# Mutating a nanobody against a heavy metal transport detoxification protein

The starting design was a 120-residue nanobody set against the helices of a heavy metal transport detoxification protein from Thermoanaerobacterium. All structures and binding effects described here were predicted by computer, not measured in a laboratory.

Target sequence: MIKDVKLNVEGLSCPDCSKKIEQALASQEGVKEAKVLFTTGVAKVKFDDGVIGLDKIKSVIKSFGFNVSD

Starting nanobody: QLQLVETGGGLVKPGGSLRLSCVVSGFTVYDYGMAWVRQAPGKELEWVSDIFAIVNIAYYADSVKGRFTISTDNAKNTLYLQMSSLKPEDTAVYYCARVAEGSGSGYAYWGQGTQVTVSS

Computed backbone of the complex, before any changes:
Amino acid sequence: MIKDVKLNVEGLSCPDCSKKIEQALASQEGVKEAKVLFTTGVAKVKFDDGVIGLDKIKSVIKSFGFNVSD
Amino acid sequence: QLQLVETGGGLVKPGGSLRLSCVVSGFTVYDYGMAWVRQAPGKELEWVSDIFAIVNIAYYADSVKGRFTISTDNAKNTLYLQMSSLKPEDTAVYYCARVAEGSGSGYAYWGQGTQVTVSS
């Protein structure tokens, strides 16, 4: 089922970081759209929860060194 | 206890190849961005490459693109740097490092480094 989620990405302060996270999320099977805005620290992700879980999406963001919350 | 241990450095002639290893304990290399950073004598630290194994994406500095390959073996919890077409300019101490948690600030955990010397 397609879900839309808005995540707070703490510590996000550079546009290159936001673009890397966007690309990493968009590369994952089951992610339909990903938009990461460094100015607000918000990640908006559209995904198929039958293919990829929200916990994996959060883990991808965390692997770049940022805290994430719903 | 977090530990990163680099091995595989040595003396090699220009055009040669070398593979560096970083054995990690205390965290899983799959879960965090991992990097190689080098420091030539008298120079500042220079980022070489990083890998985000969780998404299977790697990035390279322009100076090493096409010559170096970063990879992980998740079962052995080990990070690698395959270096080829080595040049004297690649002479440096090579460190493996893990991305810092929180504010997105660089790298927090470092190994002791391994010396690579490229010389005729």

Residues are numbered sequentially along each chain, not by an antibody scheme. Of the nanobody's three binding loops, CDR2 supplied most of the packing. Its Phe52 lay against target Ser63 and Phe64, Ile54 against target Lys56, Ser59 and Val60, and Val55 against target Ala24, Gln28 and Val60. Further along, Ile57 met target Ala24 and Tyr59 met target Lys20. The other loops made backbone-to-backbone hydrogen bonds, from Gly33 in CDR1 to target Ser63 and from Gly102 in CDR3 to target Gly65.

Every mutation was in the nanobody. Each design was built from, and compared with, the best one so far, called the parent.

## Serine in place of Gly33, histidine in place of Ala100

The first design enlarged two small residues: Gly33, hydrogen-bonded to the backbone of target Ser63, and Ala100, which grazed target Gly65. Predicted affinity decreased sharply, and the nanobody could not be placed reliably on the target. A side chain at position 33 may have crowded the backbone contact, but either mutation could have been responsible.

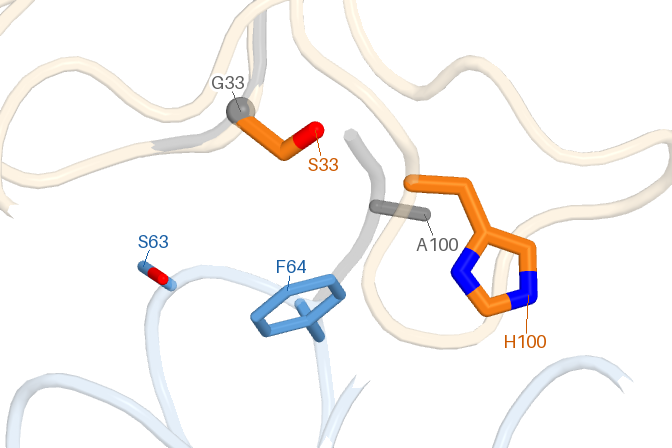
Ser33 and His100 laid onto the parent's pose near target Ser63 and Phe64, with old side chains gray, new ones orange and target residues blue. Throughout, dashed lines are the polar contacts of just the one model drawn; only those that persist from model to model count as bonds in the text.

## Tryptophan in place of Tyr30, glutamine in place of Gly102

Tyr30 only brushed target Lys56, while Gly102 bonded to the backbone of target Gly65. With tryptophan and glutamine there, the design ranked lower. Its binding orientation was uncertain, so no particular contact could explain the decline.

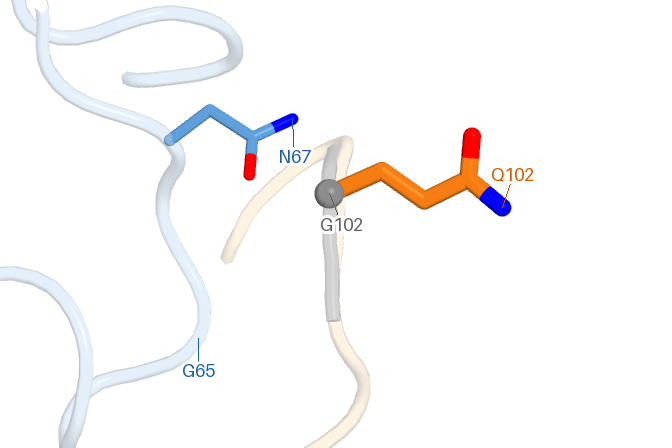
Glutamine in place of Gly102, with target Gly65 and Asn67.

## Leucine in place of Gly33

This time Gly33, the backbone partner of target Ser63, was mutated alone. Leucine brought a large decrease in predicted affinity and left no dependable model of the complex. Having no side chain, glycine lets backbones approach closely and can adopt unusual angles, and leucine probably interfered with one of those freedoms.

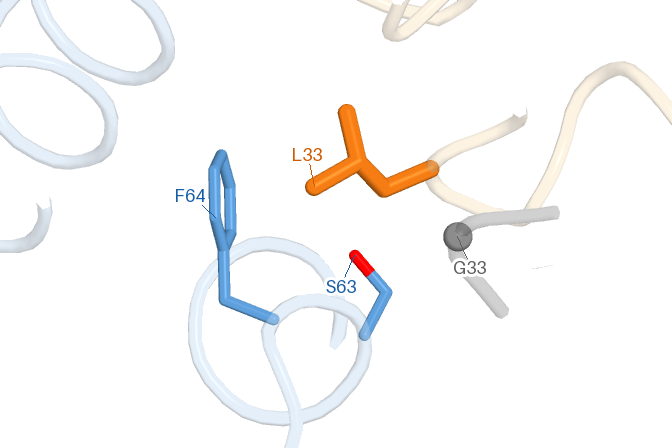
Leucine in place of Gly33, beside target Ser63 and Phe64.

## Glutamate in place of Ala100

Ala100 in CDR3, in faint contact with target Gly65, gave way to a longer, negatively charged glutamate. The design ranked higher and became the parent.

Glu100 itself only skimmed target Phe64 and Gly65. Its neighbor Glu101, however, gained packing against target Cys17 and Phe64 and a backbone hydrogen bond to Phe64, while Gly102 lost its bond to target Gly65. The benefit seems to have been indirect, arising from the way the loop settled.

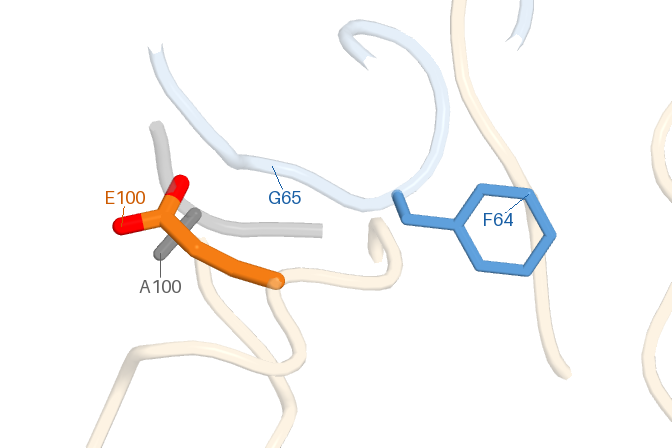
Glutamate in place of Ala100, near target Phe64 and Gly65.

## Isoleucine in place of Phe52, tryptophan in place of Val55

Phe52 rested on target Ser63 and Phe64, and Val55 sat among target Ala24, Gln28 and Val60. Mutating both decreased predicted affinity steeply, and no trustworthy arrangement emerged. Isoleucine may have missed the packing of the flat ring, tryptophan may have overfilled the valine's space, or both.

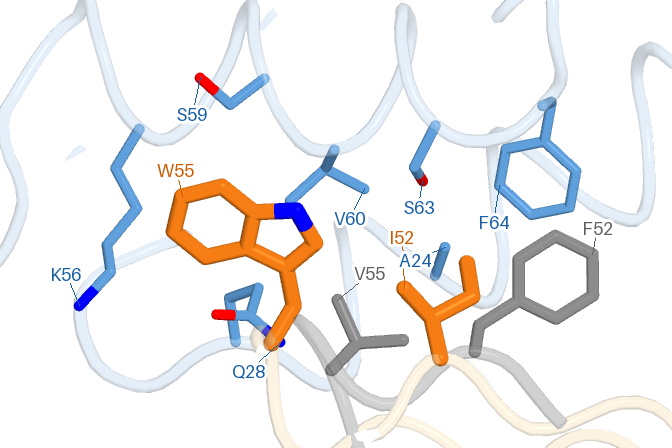
Ile52 and Trp55, with target residues including Ala24, Gln28, Val60, Ser63 and Phe64.

## Isoleucine in place of Glu101, valine in place of Gly102

In the parent, Glu101 lay against target Cys17, Phe64 and Phe66, bonded to the backbone of Phe64 and formed a salt bridge with target Lys20. Gly102 just reached target Phe66. The double mutant ranked far lower, with its placement unresolved. It removed a charge and put two stiff, beta-branched residues side by side, either of which could have unsettled the loop.

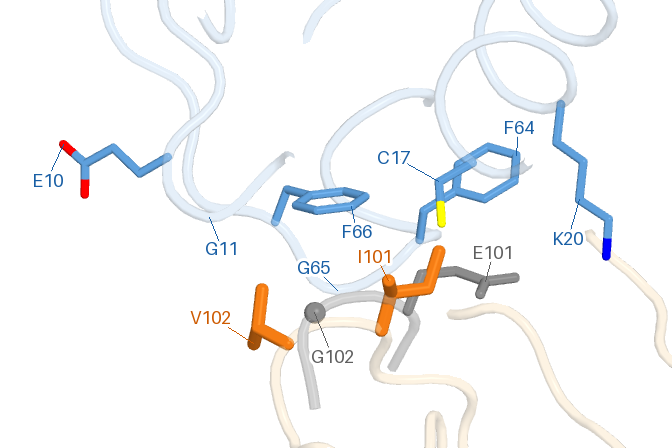
Ile101 and Val102, with target residues including Cys17, Lys20, Phe64 and Phe66.

## Leucine in place of Ile54

Ile54, which leaned on target Lys56, Ser59 and Val60, was exchanged for its isomer. Predicted affinity decreased. Leucine touched the same residues, so the contacts did not explain the loss, though isoleucine's branch near the backbone may have fitted the helix surface better.

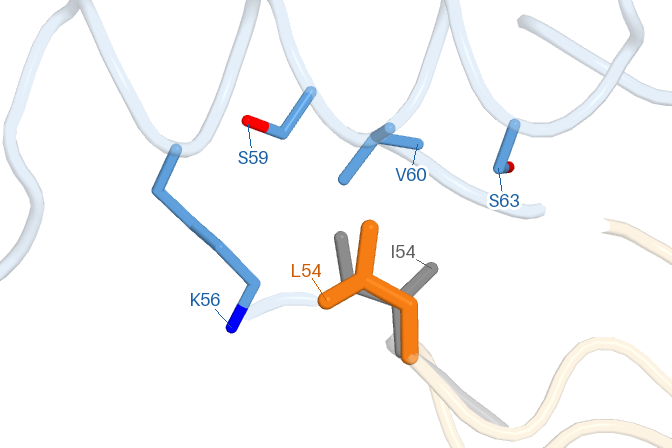
Leucine in place of Ile54, with target Lys56, Ser59, Val60 and Ser63.

## Serine in place of Gly102

Gly102, at the edge of target Phe66, received a small polar side chain. Predicted affinity increased, and serine was carried forward alongside Glu100.

Ser102 packed against target Phe66 and hydrogen-bonded to the backbone of target Gly65. A short side chain with a hydroxyl plausibly suited a spot so close to the target's main chain. Glutamine and valine had each come with a second mutation, so they did not establish a size limit here.

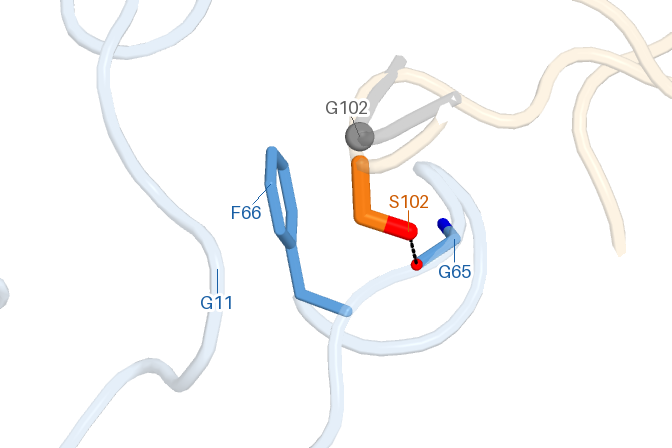
Serine in place of Gly102, with target Gly11, Gly65 and Phe66.

## Proline in place of Gly33

Gly33 still held its backbone bond to target Ser63 when proline replaced it. This design ranked far below the parent and had no well-defined binding mode. Proline adds bulk, restricts the backbone and lacks an amide hydrogen, any of which could have disrupted a close backbone pairing.

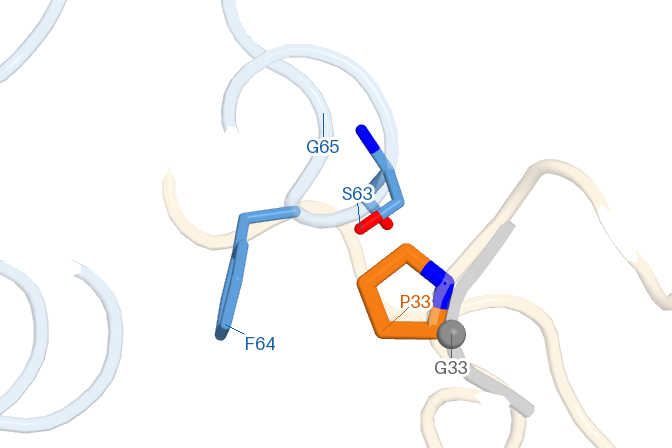
Pro33 laid onto the parent's pose, near target Ser63, Phe64 and Gly65.

## Proline in place of Asp31

Asp31 in CDR1 made only glancing contact with target Ser63. Proline here greatly decreased predicted affinity. It kept that light touch, but over in CDR2, Ile54 lost its packing on target Val60. A stiffened CDR1 may have shifted the neighboring loop, although the contact change was small for so large a drop.

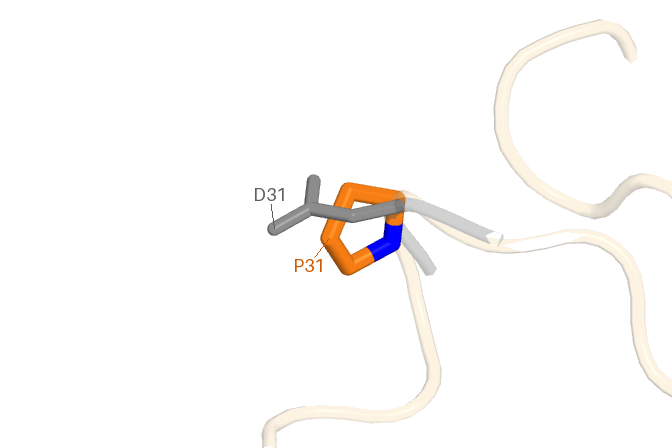
Proline in place of Asp31, with no target residue close enough to be drawn.

## Alanine in place of Asp50, aspartate in place of Glu100

Asp50 formed a salt bridge with target Lys20, and Glu100 by now rested against target Gly65. The design carrying alanine and aspartate ranked higher, and both mutations passed into the parent.

Ala50 made no lasting contact, and Asp100 only grazed target Phe64 and Gly65, so the contacts offered no explanation. The shorter acid may have suited the shape of CDR3, but this design alone could not separate the two effects.

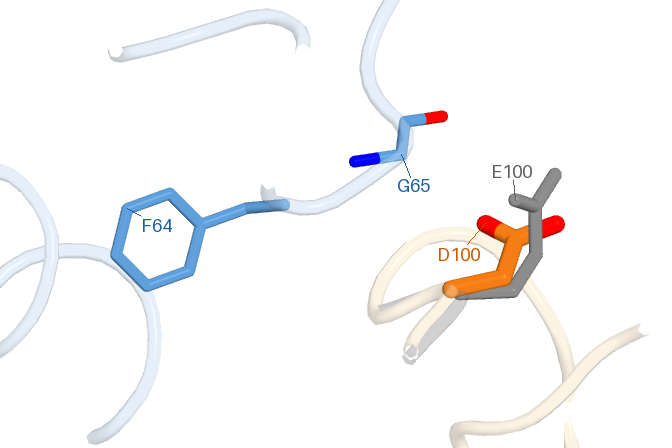
Aspartate in place of Glu100, near target Phe64 and Gly65.

## Isoleucine in place of Val55

Val55, nestled against target Ala24, Gln28 and Val60, grew by one carbon. The result ranked lower than the parent. Isoleucine kept the same partners and gained none, perhaps because valine already filled the available room.

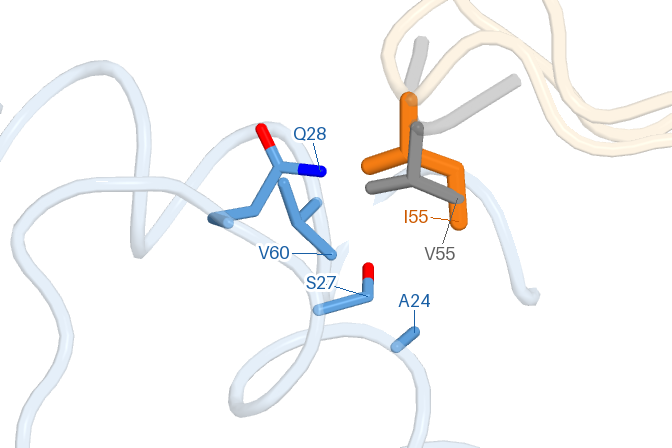
Isoleucine in place of Val55, with target Ala24, Ser27, Gln28 and Val60.

## Glutamate in place of Asp100

Asp100, lightly touching target Phe64 and Gly65, went back to glutamate while Ala50 stayed. Predicted affinity decreased, although the contacts were unchanged. This isolated a preference for aspartate in this parent, possibly through its effect on loop shape, and suggested that it had contributed to the earlier paired gain.

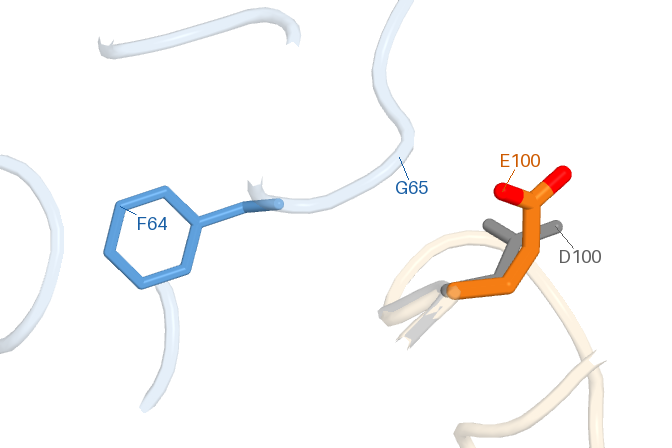
Glutamate in place of Asp100, near target Phe64 and Gly65.

## Valine in place of Phe52, tyrosine in place of Ile54

Phe52 covered target Ser63 and Phe64, and Ile54 met target Lys56, Ser59 and Val60 on the same helix. Shrinking one and enlarging the other gave a design that ranked much lower and could not be positioned with confidence. Lost aromatic packing and crowding by tyrosine were both plausible causes.

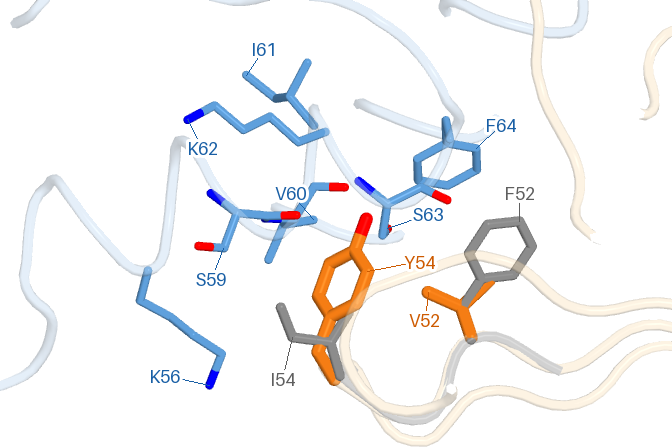
Val52 and Tyr54 laid onto the parent's pose, with target residues including Lys56, Ser59, Val60, Ser63 and Phe64.

## Tryptophan in place of Tyr32, leucine in place of Ile57

Tyr32 brushed target Lys62 and Ser63, while Ile57 pressed on target Ala24. Together, the mutations decreased predicted affinity. Trp32 made fuller contact with target Ser63, but Leu57 only skimmed target Ala24 and Ser27. Looser packing in CDR2 may have outweighed anything the larger ring added.

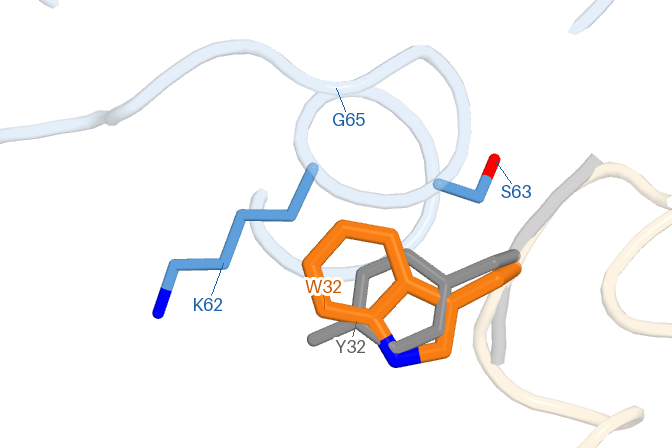
Tryptophan in place of Tyr32, with target Lys62, Ser63 and Gly65.

## Alanine in place of Asp100, glycine in place of Ser102

This design restored the starting CDR3. Asp100 had been grazing target Phe64 and Gly65, and Ser102 had been bonding to Gly65 and packing against target Phe66. Predicted affinity decreased markedly.

Ala100 kept the faint contacts, but Gly102 lacked the hydrogen bond and only brushed target Gly11, Phe64 and Phe66. The loss agreed with the separate gains seen earlier at both positions.

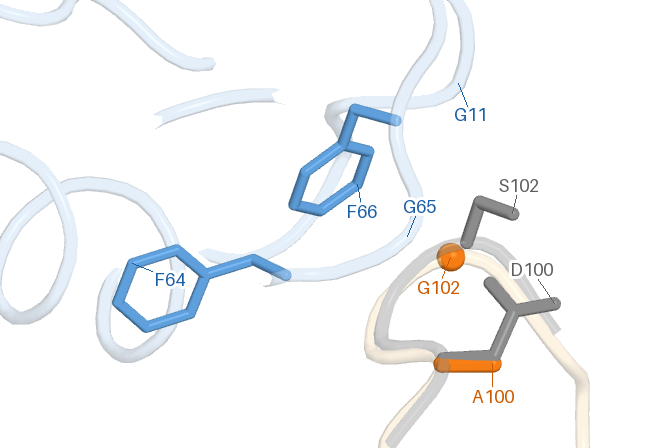
Ala100 and Gly102, with target Gly11, Phe64, Gly65 and Phe66.

## Aspartate in place of Ala50, tryptophan in place of Tyr59

Neither Ala50 nor Tyr59 had a persistent contact with the target in the parent. With aspartate and tryptophan, the design ranked higher and took over as parent.

Asp50 regained its salt bridge to target Lys20, and Trp59 lay against target Lys20 and Gln23. Lysine has a charged tip on a hydrocarbon stem, so an acid and a broad ring could each have satisfied one part of it. Neither mutation was tested alone.

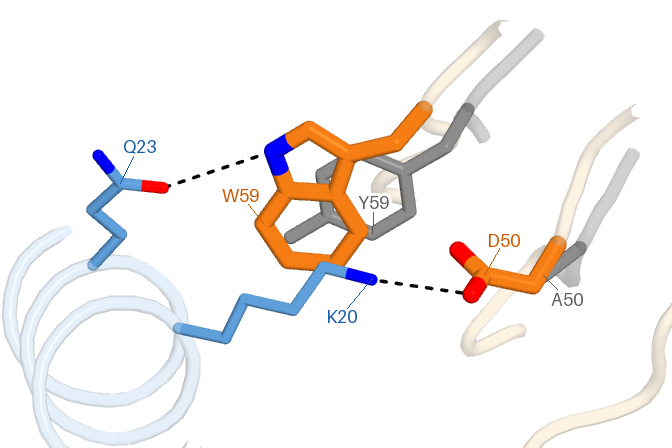
Asp50 and Trp59, with target Lys20 and Gln23.

## Leucine in place of Phe52, tyrosine in place of Trp59

Phe52 sat on target Ser63 and Phe64, and Trp59 on target Lys20 and Gln23. Making both smaller produced a large decrease in predicted affinity.

Leu52 held only target Phe64, and Tyr59 had no stable partner. Asp50 lost its salt bridge as target Lys20 paired with Glu101, and Val55 came away from target Ala24. These wider changes suggested that one or both of the replaced residues had helped seat CDR2.

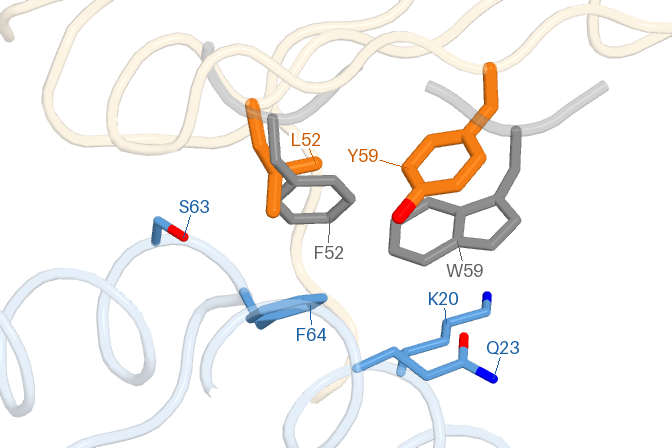
Leu52 and Tyr59, with target Lys20, Gln23, Ser63 and Phe64.

## Alanine in place of Gly33

Alanine added a single methyl group to Gly33, the backbone partner of target Ser63. The design ranked far lower, without a reliable placement on the target. Taken with the other substitutions here, this suggested that the position had no room for a side chain or needed a backbone shape that favors glycine.

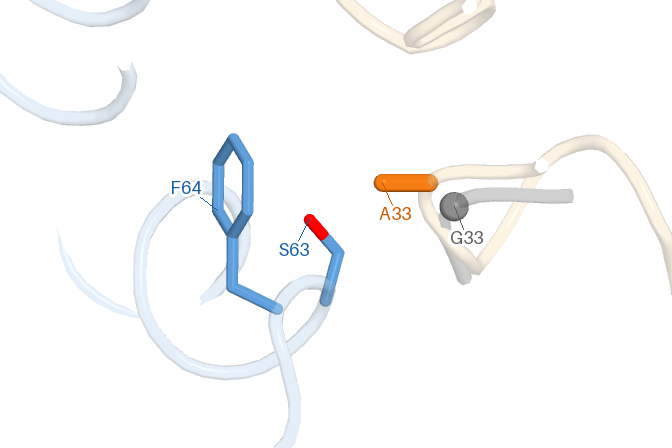
Alanine in place of Gly33, beside target Ser63 and Phe64.

## The final design and what the target wants

The best design overall carried tryptophan in place of Tyr59, aspartate in place of Ala100 and serine in place of Gly102, with the original Asp50 restored. It ranked far higher than the start, and its interface was predicted with confidence.

Final nanobody: QLQLVETGGGLVKPGGSLRLSCVVSGFTVYDYGMAWVRQAPGKELEWVSDIFAIVNIAWYADSVKGRFTISTDNAKNTLYLQMSSLKPEDTAVYYCARVDESSGSGYAYWGQGTQVTVSS

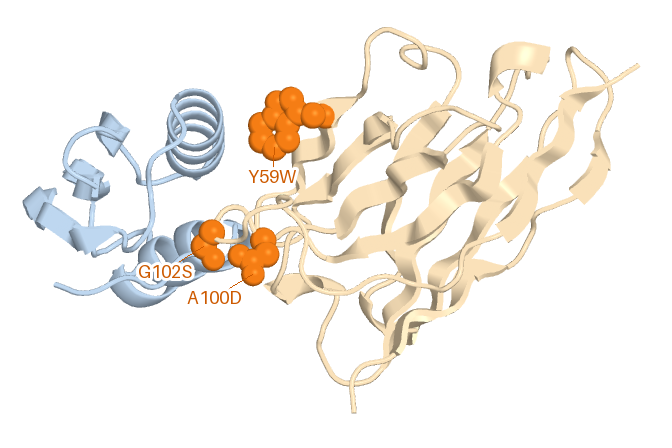
The whole final complex, with the target pale blue, the nanobody pale orange and the side chains that differ from the start as orange spheres.

The predictions favored a binder that closely followed the target from Ser63 to Phe66. That meant glycine at binder position 33 for the backbone bond to target Ser63, and Glu101 bonded to the backbone of target Phe64 while packing against it, Cys17 and Phe66. Serine at 102 added a bond to target Gly65. Position 100 did best with an acid, preferably aspartate, despite little direct contact.

In CDR2, the predictions favored closely fitted hydrophobic residues: the ring of Phe52 over target Ser63 and Phe64, Ile54 against target Lys56 and Ser59, and compact Val55 among target Ala24, Gln28 and Val60. Target Lys20 was best served by an acid at 50 together with tryptophan at 59.

They argued against replacing Gly33, putting proline at 31, and even the conservative swaps to leucine at 54 or isoleucine at 55. Designs that replaced Phe52 or Glu101 also ranked far lower, though always with a second mutation that may have shared the blame.